Side-chain preferences of a nanobody modelled against TusB

The surface covered by the binder lies on TusB, a sulfurtransferase complex subunit from a Xanthomonadales bacterium. It spans a strand, neighbouring helices and several loops, and mixes nonpolar side chains with glutamines and glutamates. All structures and binding outcomes described here are computational predictions, and none comes from an assay.

Target sequence: MDSNLHLVLGSADSFDACRQFVRQGDAVLLADAGVMALAGDLTGFSSEVPLLALHADVAARGLLQRAQTLPVQLVDDAQWAELVTAHTHTLSWK

Starting nanobody sequence: QVQLVESGGGLVQAGGSLRLSCTASGRVSNIFFMAWFRQAPGKEREFLATVMWSSGSTYYMDSVKGRFTISRDKGKNTVYLQMDSLKPEDTAVYYCTAYGLGPNPYMYWGQGTQVTVSS

Predicted structure:
């Protein structure tokens, strides 16, 4: 069974594009500029798909307090590596 | 593969407390995080709190921060939600969830436990 790790790197627009293709078993990881999706509107995102973000990238952009109020789980690099290993494909969105 | 069983719900007066628990069974060694959601009648499911399984890091929605505490016992594969200072607005079905990574990544949901807070 194929599962995708969706790595959102580019922007909130990249997240909006990505969210249309997620399925049960997938995960979304916000990184780099993609963490700016946390400043936007997350309503309607599937509760069947975990929304994750790299802690360092969220911190670097001053979004830690905002992230603590959102249904997003912060991960470190080791956890990112674990996610990559667990999913069949990693798909990048810029 | 992962089965989630919630318990601890019930009827309580406003200002009271309840402790929910949820035990994961099956291939539980690959849990990435566990979380609590709730759904009140006529509303969409609402995320409440999560705990990262390995690190123990916790995250809370503002509506429950300071009143609800999520914790876990890795040895029992159990997550808890301690709910204090309960309000009638907290009346809902409470769901335990787990994101398991192996053998295939999957988001598991329990059947829910009813919490009713009387005014």
């Amino acid at each position: 069974m194929d599962s995708n790790l969706h790595l959102v790197l580019g922007s909130a627009d990249s997240f909006d594009a990505c969210r249309q293709f997620v399925r049960q078993g997938d995960a979304v990881l916000l990184a780099d500029a993609g963490v700016m999706a946390l400043a936007g509107d997350l309503t309607g995102f599937s509760s069947e798909v975990p929304l994750l973000a790299l802690h360092a990238d969220v911190a670097a952009r001053g979004l830690l307090q905002r992230a603590q109020t959102l249904p997003v789980q912060l991960v470190d690099d080791a956890q990112w590596a674990e996610l990559v290993t667990a999913h069949t494909h990693t798909l990048s969105w810029k | 593969q992962v089965q989630l069983v919630e318990s601890g719900g019930g009827l309580v007066q406003a200002g009271g407390s309840l402790r929910l628990s949820c035990t994961a069974s099956g291939r539980v060694s690959n849990i990435f995080f566990m979380a609590w959601f709730r759904q009140a009648p006529g509303k969409e499911r609402e995320f409440l709190a999560t705990v990262m399984w390995s690190s123990g890091s916790t995250y809370y929605m503002d509506s429950v921060k300071g009143r609800f505490t999520i914790s876990r016992d890795k040895g029992k594969n159990t997550v808890y939600l301690q709910m204090d200072s309960l309000k009638p607005e907290d009346t809902a079905v409470y769901y335990c969830t787990a994101y398991g990574l192996g053998p295939n990544p999957y988001m598991y949901w329990g059947q829910g436990t009813q919490v009713t807070v009387s005014s």

Numbering runs sequentially along each chain and follows no antibody scheme. The nanobody meets the target with its three complementarity-determining regions (CDRs) and part of its framework. Each mutant is made from and compared with the working design, the best so far, which is initially the starting nanobody.

1. Tyr99Glu and Pro105Asn both alter CDR3. Tyr99 rests against target Pro50 and hydrogen-bonds to His87, while Pro105 touches target Ala86 and His87. Predicted affinity is severely compromised. No reliable binding orientation emerges, so there are no new contacts to interpret. A charge in place of a packing ring could be costly, but the two substitutions cannot be separated here.

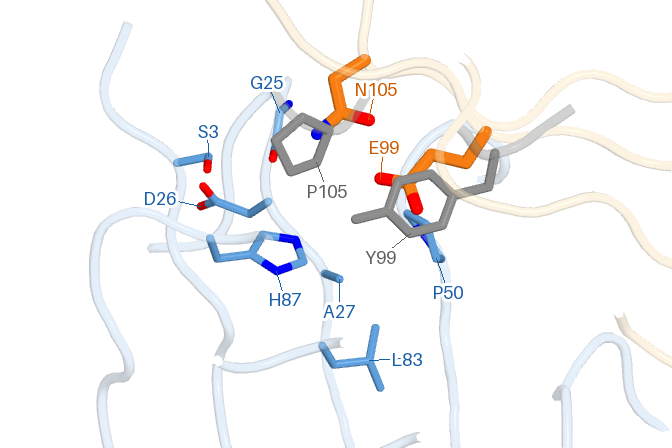
Tyr99Glu and Pro105Asn, with old side chains in gray, new ones in orange, and target residues including Pro50 and His87 in blue. Each close-up shows one of several predicted models, with close polar atoms joined by dashes; some don't hold up in repeat predictions, and the text doesn't count them.

2. Pro105Val and Tyr106Trp replace the proline beside target Ala86 and His87 and a tyrosine that lies against and hydrogen-bonds to target Gln24. If both are made, predicted binding goes down. Val105 keeps the proline's partners, but Trp106 finds no lasting contact, and binder Tyr59 loses its hydrogen bond to the backbone of target Leu74. The larger ring may fit poorly, although the valine could also contribute.

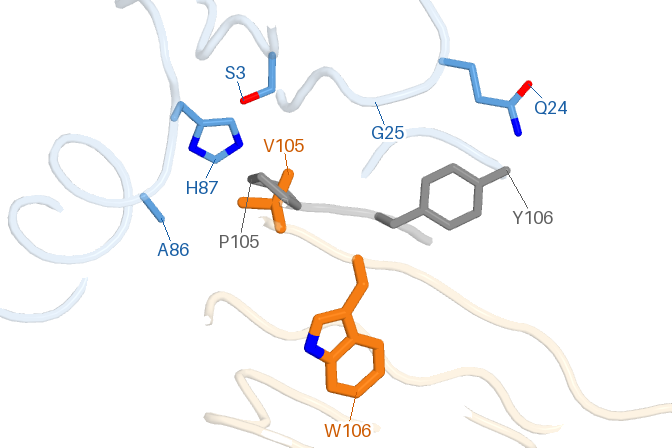
Pro105Val and Tyr106Trp with target Gln24, Ala86 and His87.

3. Leu101Tyr changes a CDR3 leucine that sits on Glu82 and Ala86 of a target helix. The prediction flags a loss of affinity. Tyr101 only grazes target Ser3, Ala86 and Thr88, and the binder shifts. Despite some new contacts, its Phe32 leaves target Val75 and Gln79, and its Arg45 loses a salt bridge to target Glu48. The ring is probably too bulky for the leucine's place.

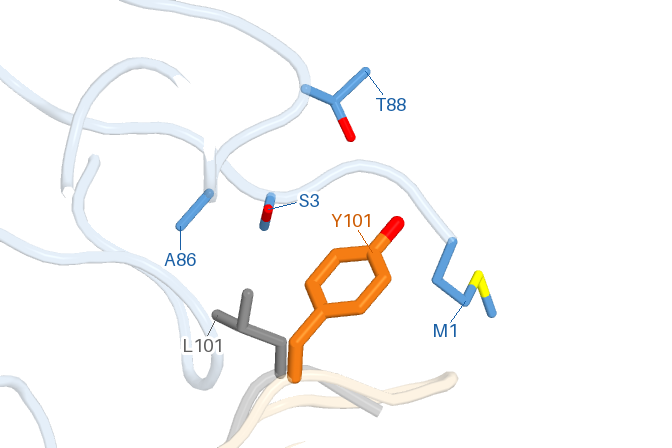
Leu101Tyr, with the old binder overlaid on the new pose, and target Met1, Ser3, Ala86 and Thr88.

4. Tyr99Gly removes the side chain that reaches target Pro50 and His87. Computed affinity is greatly compromised, and the binder cannot be placed with confidence. Because this substitution stands alone, it suggests that the tyrosine anchors the interface, though glycine may also loosen CDR3.

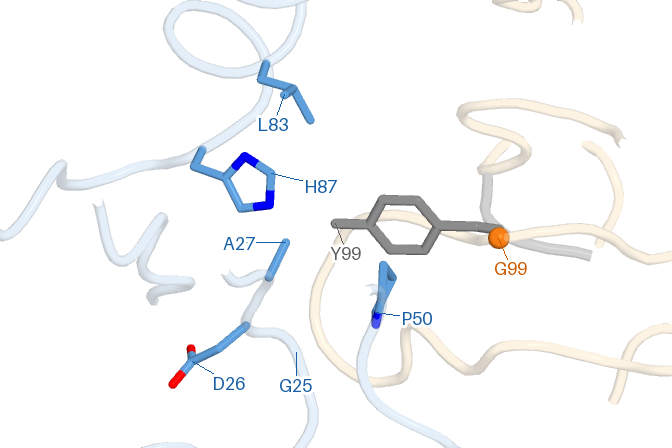
Tyr99Gly with target Gly25, Ala27, Pro50 and His87.

5. Phe33Tyr adds a hydroxyl to a CDR1 ring touching target Pro50 and Gln73, while Tyr99Arg replaces the tyrosine at target Pro50 and His87. With both made, predicted binding drops sharply. No dependable complex forms. Arginine's length and hydrogen-bond donors apparently do not replace the phenolic ring, but the effect of Phe33Tyr alone is unknown.

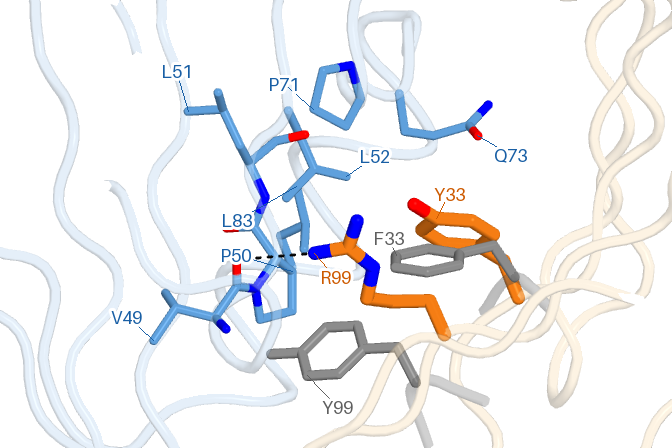
Phe33Tyr and Tyr99Arg with target Pro50, Leu52, Gln73 and Leu83.

6. Met52Leu exchanges a CDR2 residue lying against target Gln73. The prediction points to little change in affinity, and the substitution is not kept. Leu52 retains that contact, while binder Tyr99 gains a hydrogen bond to the backbone of target Gly25 and packing against His87. One medium-sized nonpolar side chain seems to serve as well as the other.

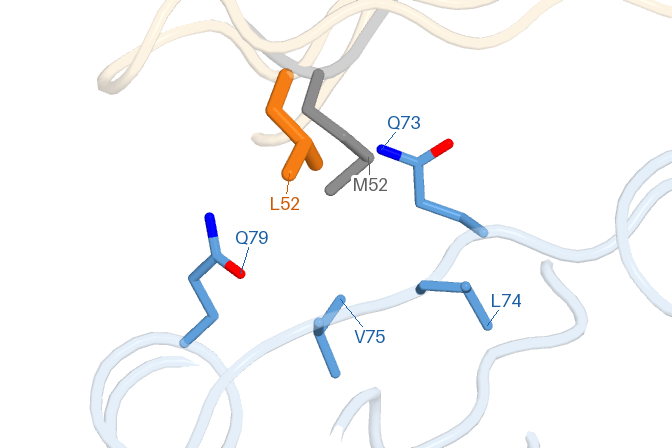
Met52Leu with target Gln73, Leu74, Val75 and Gln79.

7. Tyr106Phe removes the hydroxyl from the residue that touches and hydrogen-bonds to target Gln24. Modelled affinity is essentially unaltered, so the tyrosine stays. Phe106 still leans on Gln24, and binder Met107 now reaches target Pro50. The hydrogen bond appears dispensable, perhaps because water can satisfy the glutamine equally well.

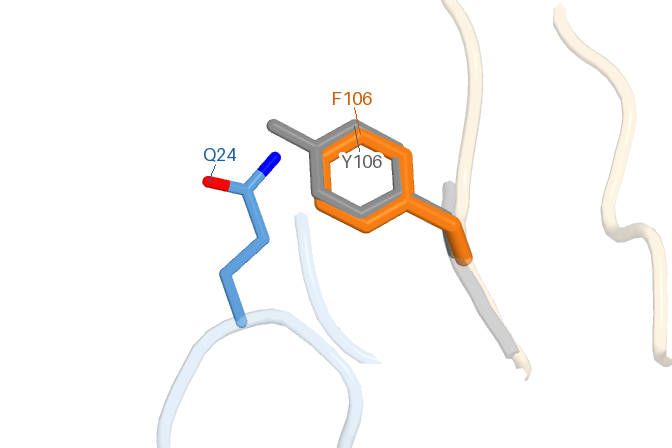
Tyr106Phe with target Gln24.

8. Tyr99Asn puts a short amide in place of the ring that meets target Pro50 and His87. If it is made, expected binding falls steeply. Again no trustworthy orientation is found. Together with the glutamate, glycine and arginine mutants, this suggests that the site needs tyrosine's shape and reach, and that polarity alone is insufficient.

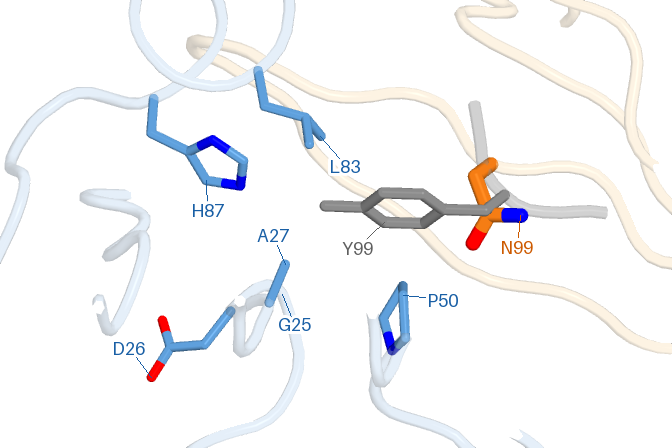
Tyr99Asn with target Gly25, Ala27, Pro50 and His87.

9. Met52Phe and Met107Tyr replace methionines that contact target Gln73 and Glu48, respectively. The prediction flags a gain in affinity, and this mutant becomes the working design. Phe52 covers target Gln73 and Val75. In CDR3, Tyr107 lies along the target loop from Ser47 to Pro50 and hydrogen-bonds through its backbone to target Gln24. Binder Tyr99 and Trp109 gain hydrogen bonds to the target backbone at Gly25 and Ser47, respectively, although the salt bridge from binder Arg45 is lost. Broad rings plausibly cover this surface better than methionine, but this mutant alone cannot assign the credit.

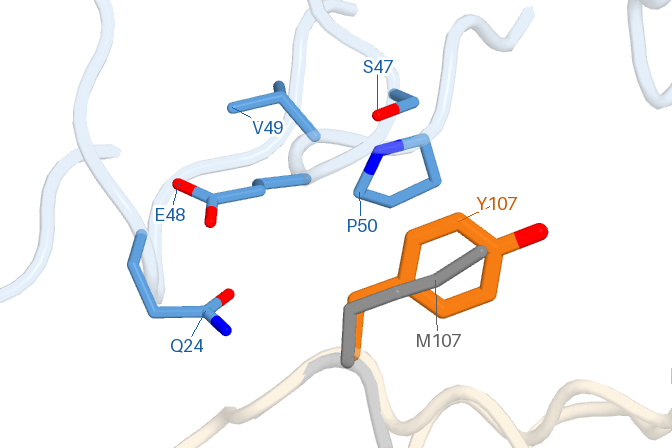
Met107Tyr with target Gln24, Ser47, Glu48, Val49 and Pro50.

10. Asn30Lys alters a CDR1 residue that just brushes target Glu82. Predicted affinity is about the same, and the lysine is not retained. Lys30 settles against Glu82, but no salt bridge appears. Opposite charges may offer little at the edge of an interface, where water screens them.

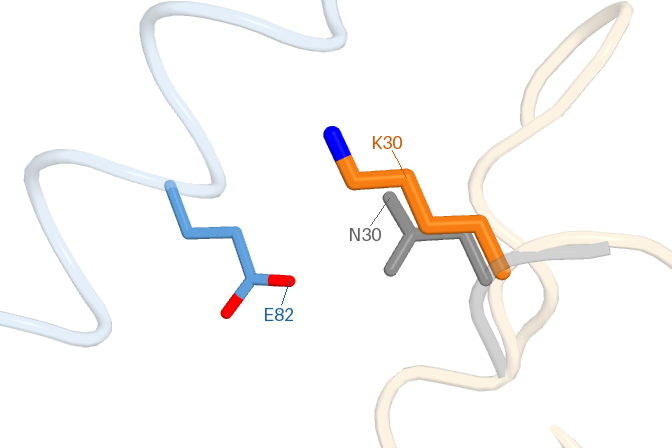
Asn30Lys with target Glu82.

11. Phe52Leu replaces the ring on target Gln73 and Val75. With this substitution, computed binding stays put, and the working design keeps Phe52. Leu52 touches target Gln73 and Gln79. This mutant differs from mutant 6, which only matched the start, solely at position 107, so Tyr107 is the likely source of the gain in mutant 9.

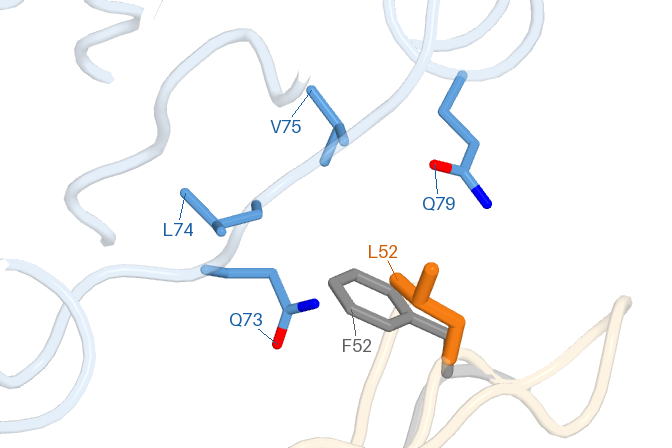
Phe52Leu with target Gln73, Leu74, Val75 and Gln79.

12. Asn30Ser shortens the residue grazing target Glu82, and Phe52Met restores methionine in place of the ring on target Gln73 and Val75. The prediction signals no appreciable change in affinity, and neither is carried forward. Ser30 has no persistent partner, Met52 only skims target Gln73, Val75 and Gln79, and binder Tyr107 loses touch with target Pro50. Close packing at positions 30 and 52 seems unnecessary in this orientation.

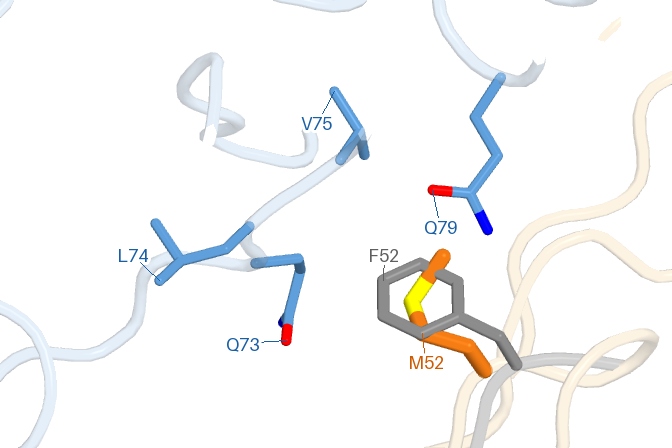
Phe52Met with target Gln73, Leu74, Val75 and Gln79.

13. Asn30Phe and Tyr106Gln change the asparagine near target Glu82 and the tyrosine on target Gln24. Expected affinity is heavily compromised. Neither new residue holds a contact. Binder Phe32 also parts from target Val75, and binder Tyr99 loses its packing with target Ala27 and its hydrogen bond to His87. A ring of suitable size at 106 may help to position CDR3, although Phe30 may share the blame.

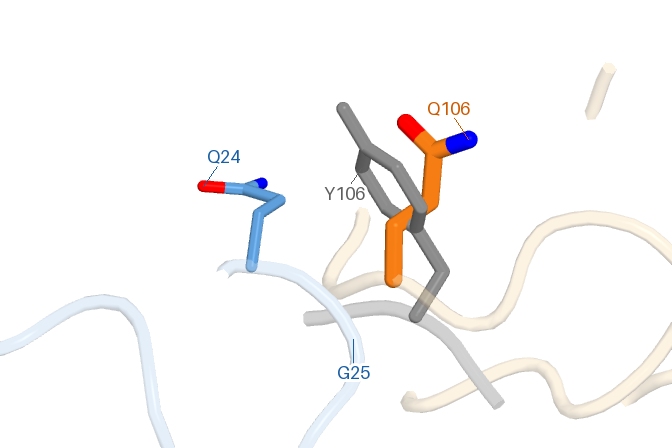
Tyr106Gln with target Gln24 and Gly25.

14. Ser55Thr adds a methyl group to a CDR2 residue with no regular partner on the target. If it is made, predicted binding holds level, and the serine remains. Thr55 likewise fails to engage the target, which probably explains the indifference.

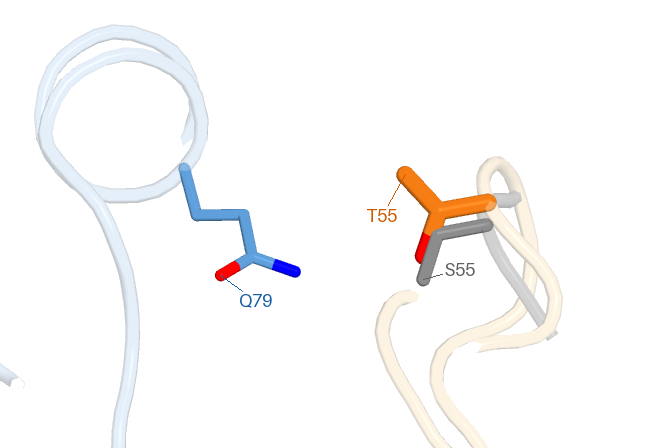
Ser55Thr with target Gln79.

15. Phe52Glu puts a carboxylate where the ring meets target Gln73 and Val75. The prediction flags reduced affinity. Glu52 hydrogen-bonds to target Gln79 but gives up the ring's packing. Binder Tyr99 gains contact with target Leu83 while losing its bond to Gly25 and its packing with Ala27 and His87. Since methionine, leucine and phenylalanine are all tolerated, the likely cost is stripping water from a charge beside a partly nonpolar strand.

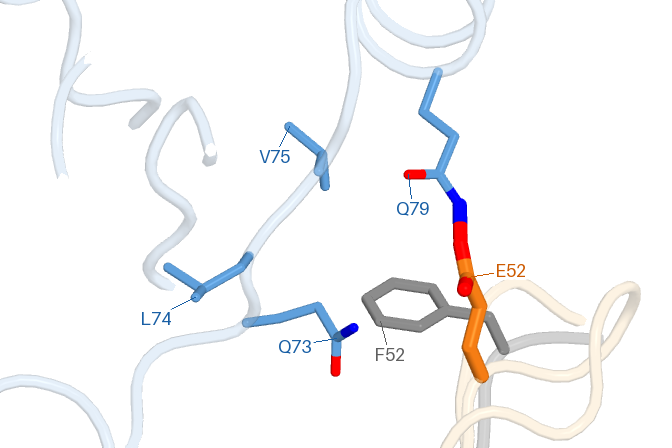
Phe52Glu with target Gln73, Leu74, Val75 and Gln79.

16. Pro105Ser replaces the CDR3 proline, which in the working design touches target Ser3, Ala86 and His87. Predicted affinity is greatly improved, and this mutant becomes the working design. Ser105 lies against target Gly25, and the binder shifts. Its Phe32 gains target Ala86 while leaving Val75 and Gln79, its Phe33 reaches target Leu52, and its Phe37 takes over from Phe47 on target Pro71. The serine's own contact hardly explains so large a gain. Removing proline's backbone constraint may let the loop and the binder reseat. Asparagine and valine also remove it, but were tested only alongside other substitutions that could have masked a benefit.

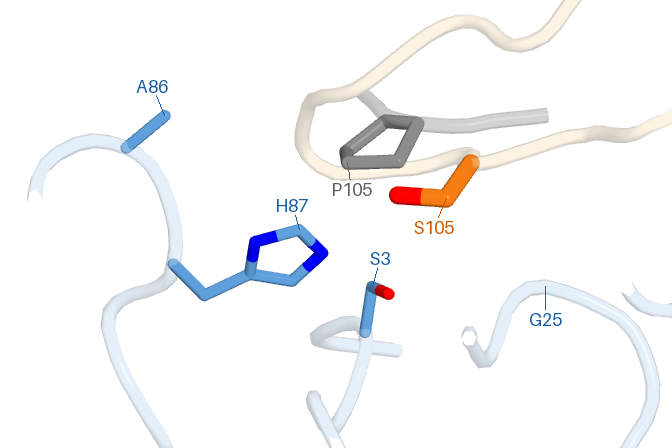
Pro105Ser with target Ser3, Gly25, Ala86 and His87.

The best design overall is mutant 16, which carries Met52Phe, Pro105Ser and Met107Tyr. It is predicted to bind far better than the starting nanobody, and its interface is modelled with confidence.

Final sequence: QVQLVESGGGLVQAGGSLRLSCTASGRVSNIFFMAWFRQAPGKEREFLATVFWSSGSTYYMDSVKGRFTISRDKGKNTVYLQMDSLKPEDTAVYYCTAYGLGPNSYYYWGQGTQVTVSS

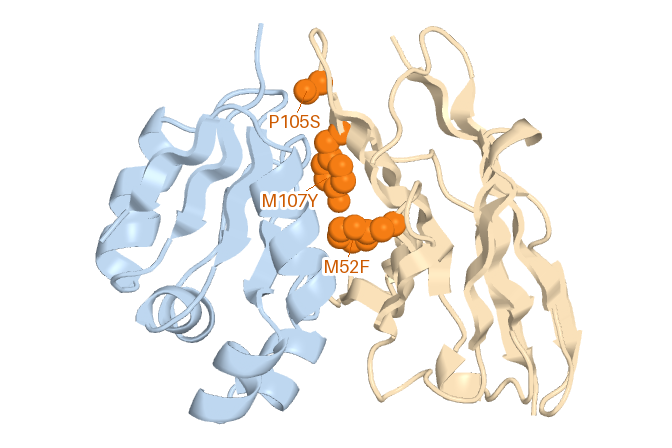
The final complex, with the target in pale blue, the binder in pale orange, and the side chains introduced by Met52Phe, Pro105Ser and Met107Tyr as orange spheres.

Against this surface, the predictions favor a binder built around Tyr99, whose side chain sits among target Ala27, Pro50 and His87 and hydrogen-bonds to His87 and the Gly25 backbone. Elsewhere in CDR3 they favor tyrosine at 107 along the target loop from Glu48 to Pro50, serine over proline at 105, and leucine at 101 against target Ala86. Position 52 suits a nonpolar side chain, and 106 accepts tyrosine or phenylalanine. Binder Phe32, Phe33, Tyr59 and the framework aromatics supply much of the remaining packing, though none is tested alone.

Positions 30 and 55 tolerate modest changes, but all these tolerances were seen before the final shift, after which binder Ser55 hydrogen-bonds to target Glu82. The predictions argue against replacing Tyr99, enlarging Leu101 to tyrosine or placing glutamate at 52. Less certainly, because the evidence comes from paired substitutions, they also disfavor tryptophan or glutamine at 106.